Researcher: The target is an Hpt domain-containing protein from Celeribacter sp.

Target sequence: MINISSLKTLENEIGYEDFMEVATLFLSEMDEALEKLPQIKDAPAMGDTLHFLKGASLNLGLTEFSELCISGEHHAKLGQIDAIDSAKIAEVYTASRHCLTDYLSGIGNTD

Starting nanobody, numbered sequentially: QVQLQESGGGLVQAGGSLRLSCAASGNTLDTLLMGWYRQAPGKEREFVAAILRGGRGFYADSVKGRFTISRDNAKNTVYLQMNSLKPEDTAVYYCASVAQNYWGQGTQVTVSS

Predicted starting complex, target first:
Amino acid sequence: MINISSLKTLENEIGYEDFMEVATLFLSEMDEALEKLPQIKDAPAMGDTLHFLKGASLNLGLTEFSELCISGEHHAKLGQIDAIDSAKIAEVYTASRHCLTDYLSGIGNTD
Amino acid sequence: QVQLQESGGGLVQAGGSLRLSCAASGNTLDTLLMGWYRQAPGKEREFVAAILRGGRGFYADSVKGRFTISRDNAKNTVYLQMNSLKPEDTAVYYCASVAQNYWGQGTQVTVSS
Repeated sequence: MINISSLKTLENEIGYEDFMEVATLFLSEMDEALEKLPQIKDAPAMGDTLHFLKGASLNLGLTEFSELCISGEHHAKLGQIDAIDSAKIAEVYTASRHCLTDYLSGIGNTD
Repeated sequence: QVQLQESGGGLVQAGGSLRLSCAASGNTLDTLLMGWYRQAPGKEREFVAAILRGGRGFYADSVKGRFTISRDNAKNTVYLQMNSLKPEDTAVYYCASVAQNYWGQGTQVTVSS
């Protein structure tokens, strides 16, 4: 679902508070892109959107979700929009997002 | 894929200033989070600063208040303004696309006493 080692590396590089702000912004950007994804009919636009989701998700350690984005980007580059299962992508994103937000709540807790 | 080219490095006296530039070419969607890292001889590469596409910057504690990161999205270029330079800032400075793990070739910054 997610790669905790990737998250730890990013947090170590920029610090906890800055990491939380980056993570929140990336999630907001990804949410917006996911809302638009089923409506995209243009293969280049679909490819650009999936490329963005891939990069953002890798930065947050969402390795399983990022693999779906990589596969979808490949199909979009071949003009194969019908091969891209946007409902499955959204389902995996929702699960991955939930796991990430639970993880972030755990590292951000104070007494 | 994105290609990154740093410029603006050089020799400067302590207390001086330099401005580094990083021009990005290729797929601009890969530039959501751009950053600067540096590596001094015999040390590990360390984080210096990063900037989001929207312009929000983040800094390592050792450079806060002295360095400012900015970007010009129309030129696909990221800048690092380095003020109040110290000999400890001497390093090769690398531009990076943090999300995609792309790196430039580096530019040398040398701060003399």

Modeller: All structures and effects on binding here are computed estimates, untested by experiment.

Researcher: What do Leu52Phe in CDR2 and Ala99Leu in CDR3 do together?

Modeller: Predicted affinity rises, and this mutant becomes the template. The starting nanobody has no reliable placement. Now its Phe52 lies against target Glu21, Val22 and Leu25, while Leu99 meets target Leu10, Val22, Phe26 and Asn59, hydrogen-bonding to the last through its backbone. Larger hydrophobic side chains probably suit this greasy helical surface, though their contributions can't be separated.

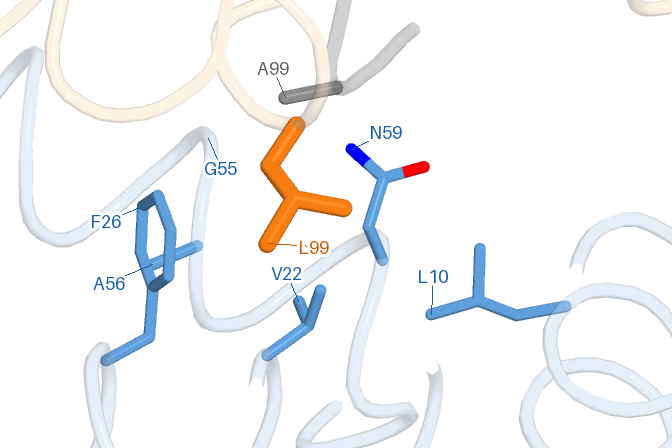
Ala99Leu near target Leu10, Val22, Phe26 and Asn59, with the old side chain gray, the new one orange and target residues blue. Here and below, any dashes link polar atoms that lie close in one sampled model; the text counts only contacts that most of the models share.

Researcher: What about Asp30Asn and Leu33Phe in CDR1, with Phe52Lys?

Modeller: Predicted affinity falls sharply, and the pose becomes uncertain. In the template, Asp30 only grazes the target, while Leu33 contacts target Val22 and Phe26. Putting charged lysine beside target Val22 and Leu25 is a plausible cause, but it isn't isolated.

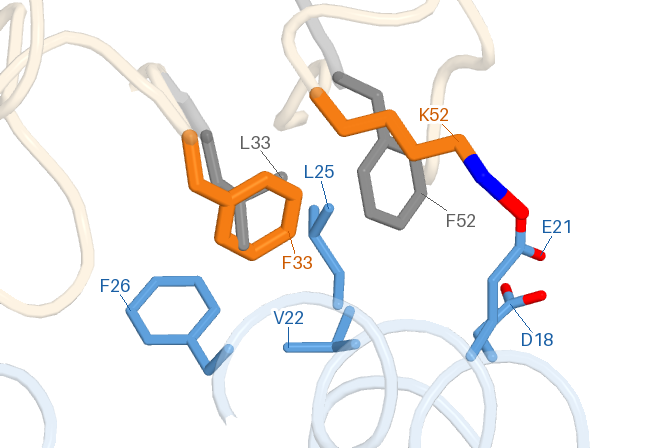
Phe52Lys and Leu33Phe near target Glu21, Val22, Leu25 and Phe26.

Researcher: And Leu33Ile alone?

Modeller: It is predicted to be harmful, leaving no dependable pose. Isoleucine is just as hydrophobic but branches nearer the backbone, so it may fit less well against target Val22 and Phe26.

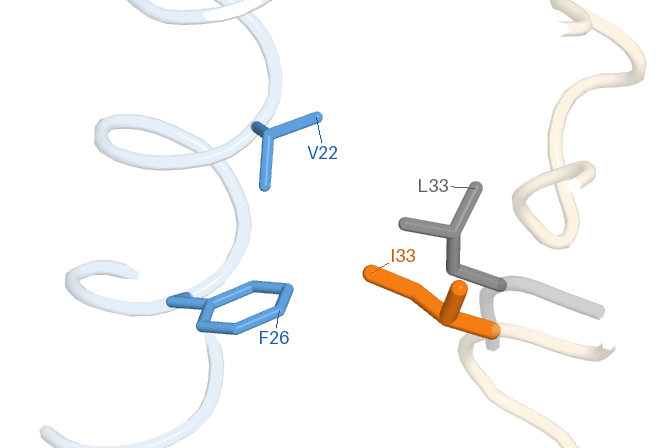
Leu33Ile beside target Val22 and Phe26.

Researcher: How does Arg53Trp in CDR2 fare?

Modeller: It is predicted to destabilize the complex. Arg53 has no consistent target contact to lose, and the mutant can't be placed reliably, so the contacts don't explain this.

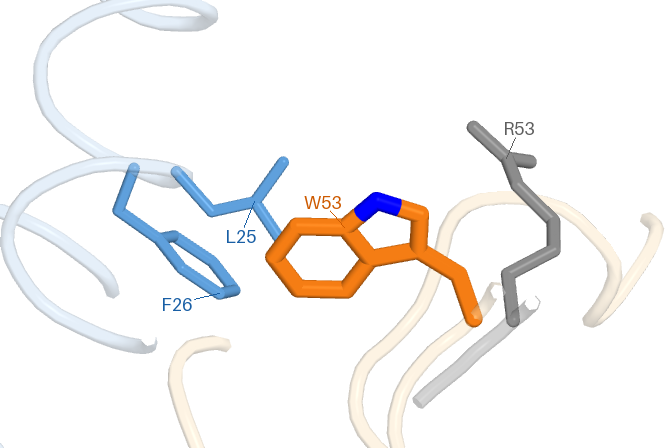
Arg53Trp overlaid on the template's pose, near target Leu25 and Phe26.

Researcher: Suppose CDR1 takes Asn27Leu and Leu29Phe.

Modeller: Predicted affinity falls. In the template, Asn27 touches target Asp48 and Leu29 touches the target's Phe52; the mutant's placement is unclear. Leucine may be a poor neighbor for the acid, or phenylalanine may be too bulky.

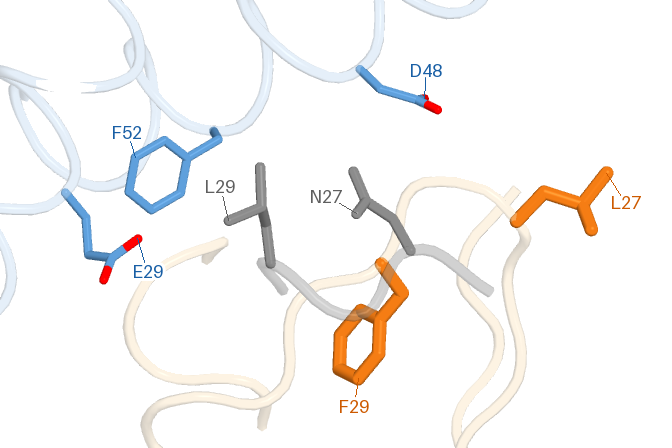
Leu29Phe and Asn27Leu overlaid on the template's pose, near target Glu29, Asp48 and Phe52.

Researcher: What of Arg56Gly and Phe58Lys in CDR2?

Modeller: The pair is predicted to be very harmful, and no clear binding mode remains. Arg56 forms salt bridges with target Asp18 and Glu21, and Phe58 rests against target Ile14 and Asp18. Removing both the charge pairing and the ring probably costs more than lysine can return.

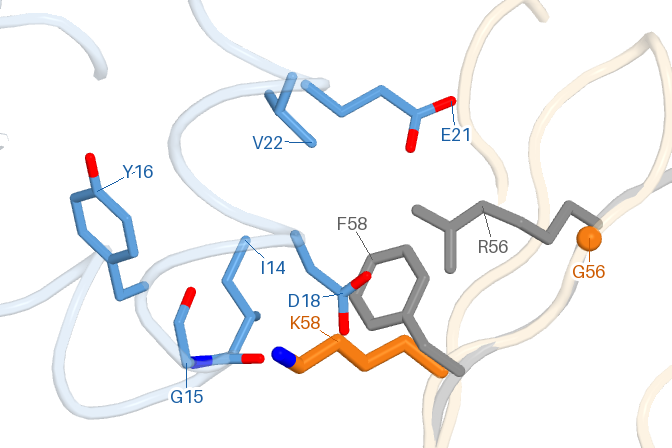
Phe58Lys and Arg56Gly overlaid on the template's pose, near target Ile14, Asp18 and Glu21.

Researcher: What happens with Leu29Gln, Leu33Phe and Arg53Trp combined?

Modeller: Predicted affinity rises greatly, making this the template. The pose shifts. Binder residue 29 leaves the target's Phe52 for His51, Lys54 and Gly55, hydrogen-bonding to the histidine. Phe33 adds target Leu10 to Val22 and Phe26, and Trp53 reaches target Glu29 and Phe52. Binder Leu32 trades target Glu29 for Gly55 and Ala56, while binder Phe52 trades Glu21 and Val22 for Phe26.

The new rings may cover the hydrophobic surface more fully. Since Arg53Trp alone is unfavorable, its effect seems to depend on the accompanying substitutions.

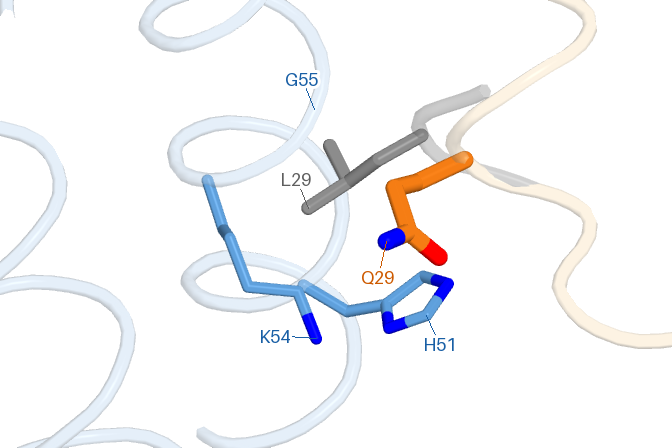
Leu29Gln near target His51, Lys54 and Gly55, with the earlier binder overlaid on the new pose.

Researcher: What does Leu99Gln do?

Modeller: It is predicted to destabilize the complex severely. Leu99 now sits among target Ser6, Leu7, Leu10, Phe26 and Asn59. Glutamine hydrogen-bonds to the Ser6 backbone but loses Leu7 and Phe26, and binder Gln29 and Gln100 also lose contacts. A polar amide seems ill suited to this largely nonpolar site.

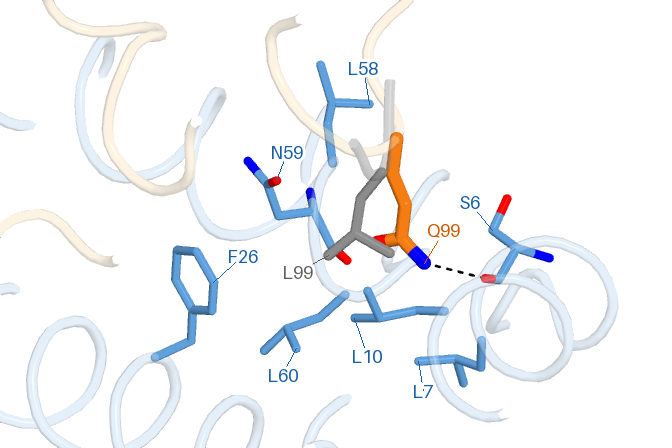
Leu99Gln among target Ser6, Leu7, Leu10, Phe26 and Asn59.

Researcher: And Phe52Ser in the binder?

Modeller: Predicted affinity falls steeply, with no trustworthy pose. The ring lies against target Leu25, Phe26 and Glu29, and serine is probably too small and polar to replace it.

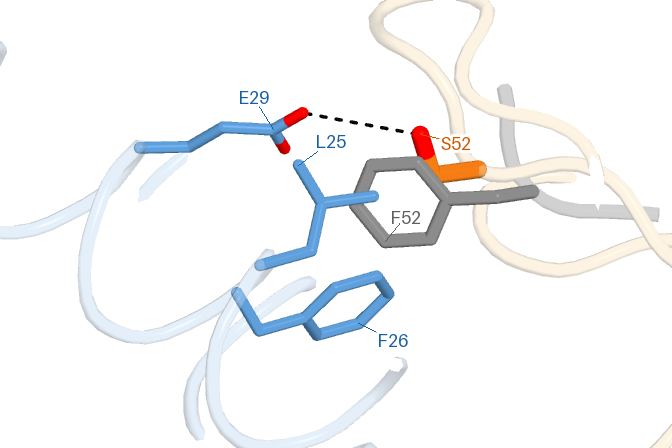
Phe52Ser beside target Leu25, Phe26 and Glu29.

Researcher: How about Gln29Gly?

Modeller: It is predicted to be harmless, with no real gain, so the template stays. Glycine gives up the hydrogen bond to target His51 and has no steady contact. Those glutamine interactions therefore seem dispensable and are unlikely to explain the triple mutant's advantage.

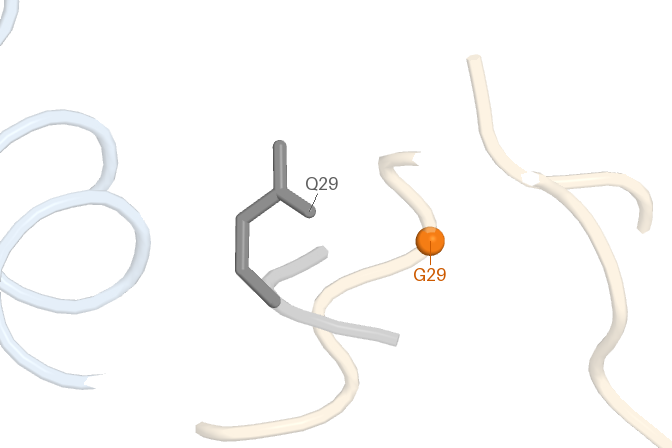
Gln29Gly with the template overlaid on the mutant's pose and no target residue close enough to draw.

Researcher: Next, Asn27Lys, Arg56Gly and Leu99Ile?

Modeller: Together they are predicted to be highly harmful, and the placement becomes doubtful. Asn27 only brushes target His51, so the likelier causes are losing Arg56's salt bridge to target Glu21 and reshaping residue 99 beside target Leu7, Leu10 and Phe26.

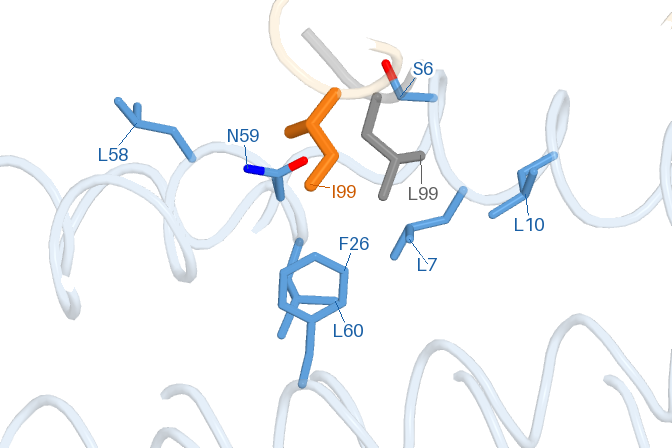
Leu99Ile overlaid on the template's pose, near target Leu7, Leu10, Phe26 and Asn59.

Researcher: What about Gln100Leu in CDR3?

Modeller: This is predicted to stabilize the complex and is carried into the template. Both side chains touch target Leu58 and Asn59. Leucine forfeits a hydrogen bond to the Leu58 backbone, but nonpolar contact may be worth more here. Binder Thr28 also gains a hydrogen bond to target His51.

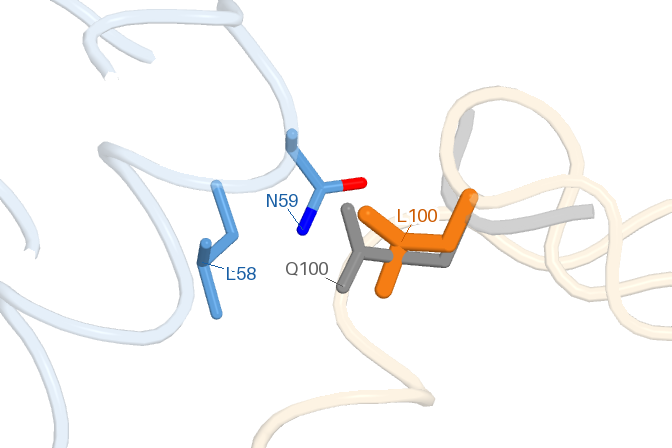
Gln100Leu beside target Leu58 and Asn59.

Researcher: And Phe52Leu and Gly54Pro in CDR2, with Leu100Gln?

Modeller: Predicted affinity falls a long way, and the pose is unresolved. The mutant removes the ring beside target Leu25 and Phe26 and undoes the favorable substitution beside Leu58. Gly54 has no regular target contact, but proline could distort its loop. All three may contribute.

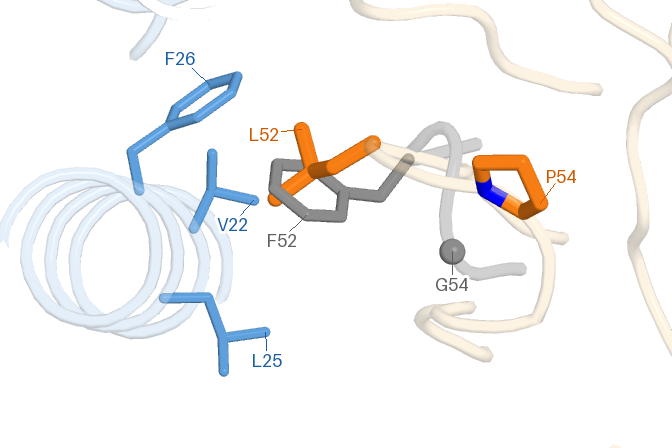
Phe52Leu and Gly54Pro, with target Val22, Leu25 and Phe26.

Researcher: What do Thr28Glu and Leu32His do in CDR1?

Modeller: They are predicted to destabilize the complex greatly. Residue 28 loses its hydrogen bond to target His51 and brings a negative charge near target Glu73. His32 keeps leucine's neighbors, target Phe26, Phe52, Gly55 and Ala56, but is more polar. Binder Gln29 and Trp53 lose contacts too. Repulsion, a buried polar group or both could be responsible.

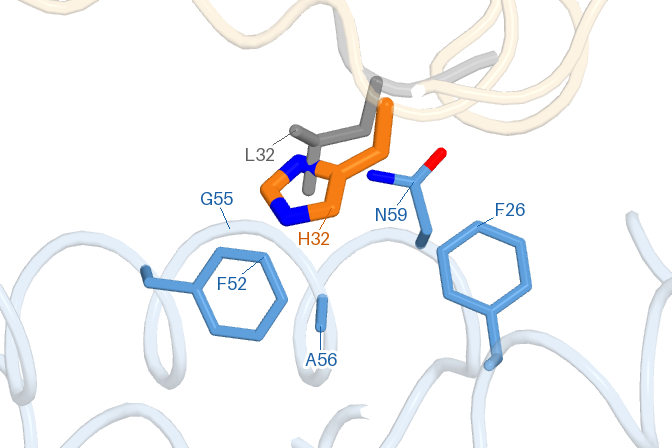
Leu32His among target Phe26, Phe52, Gly55 and Ala56.

Researcher: How do Leu32Arg and Arg56Ser fare?

Modeller: Predicted affinity falls heavily, without a convincing pose. Arginine would put a charge in Leu32's nonpolar site, while serine can't reproduce Arg56's salt bridge to target Glu21 and is unlikely to reach Leu25. Either could account for it.

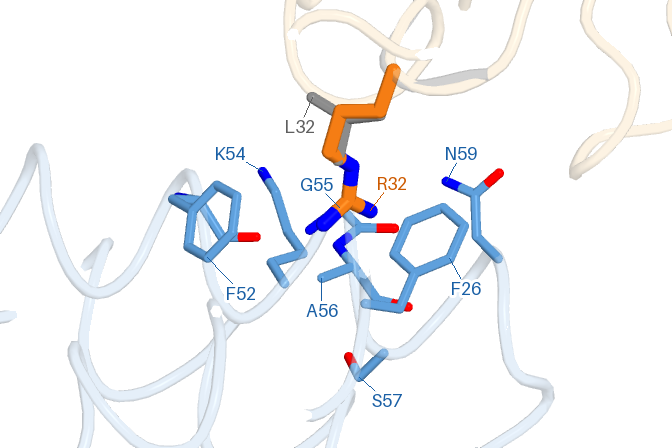
Leu32Arg overlaid on the template's pose, near target Phe26, Phe52, Gly55 and Ala56.

Researcher: What about Phe33Pro?

Modeller: It is predicted to be very harmful, leaving the placement uncertain. Proline removes the ring that contacts target Leu10, Val22 and Phe26, and may also strain the backbone.

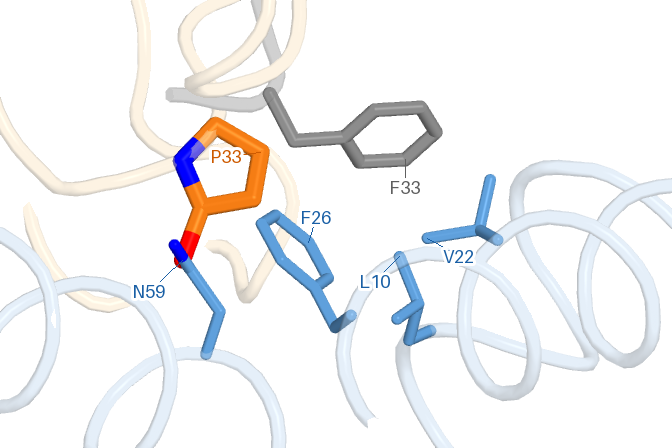
Phe33Pro near target Leu10, Val22 and Phe26.

Researcher: And Phe33Tyr with Phe52Pro?

Modeller: Again predicted affinity falls sharply, and no pose is dependable. Tyrosine adds a hydroxyl in nonpolar surroundings, while proline removes the ring beside target Leu25 and Phe26. Since Phe52Ser is damaging alone, the change at 52 might suffice, so tyrosine's effect remains unknown.

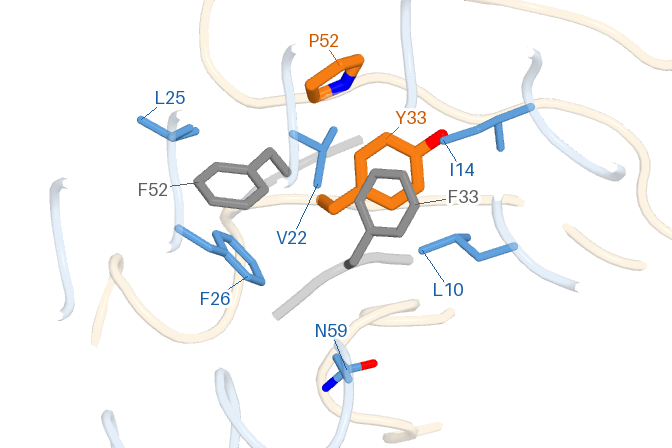
Phe33Tyr and Phe52Pro near target Leu10, Val22, Leu25 and Phe26.

Researcher: Which design is best overall?

Modeller: The template carrying Leu29Gln, Leu33Phe, Leu52Phe, Arg53Trp, Ala99Leu and Gln100Leu. Its predicted affinity is far above the starting nanobody's, and its interface is modeled with confidence.

Its sequence is: QVQLQESGGGLVQAGGSLRLSCAASGNTQDTLFMGWYRQAPGKEREFVAAIFWGGRGFYADSVKGRFTISRDNAKNTVYLQMNSLKPEDTAVYYCASVLLNYWGQGTQVTVSS

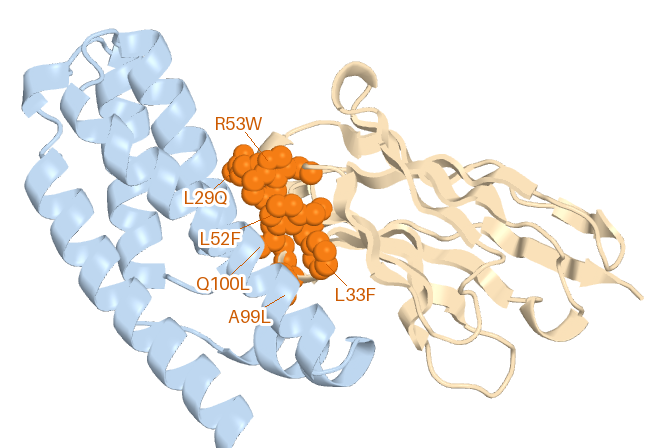
The final complex, with the target pale blue, the binder pale orange and side chains that differ from the start as orange spheres.

Researcher: What does this target want from a binder?

Modeller: The predictions favor hydrophobic coverage centered on target Phe26, which binder Leu32, Phe33, Phe52, Trp53 and Leu99 all touch. Single substitutions best support phenylalanine at 33 and 52 and leucine at 99 and 100, the last beside target Leu58. Trp53 appears useful only in combination.

Around that core, the models favor keeping Arg56 opposite target Glu21, Phe58 beside it and Thr28 near target His51, although these, like Leu32, change only alongside other positions. Framework Tyr37 and Phe47 meet target Glu13 and Ile14, but are never varied. Position 29 accepts glutamine or glycine.

The predictions argue against polar or charged side chains in the hydrophobic core, serine or proline in place of its rings, and possibly an acid near target Glu73. They also suggest that shape matters, since even isoleucine can be a poor stand-in for leucine.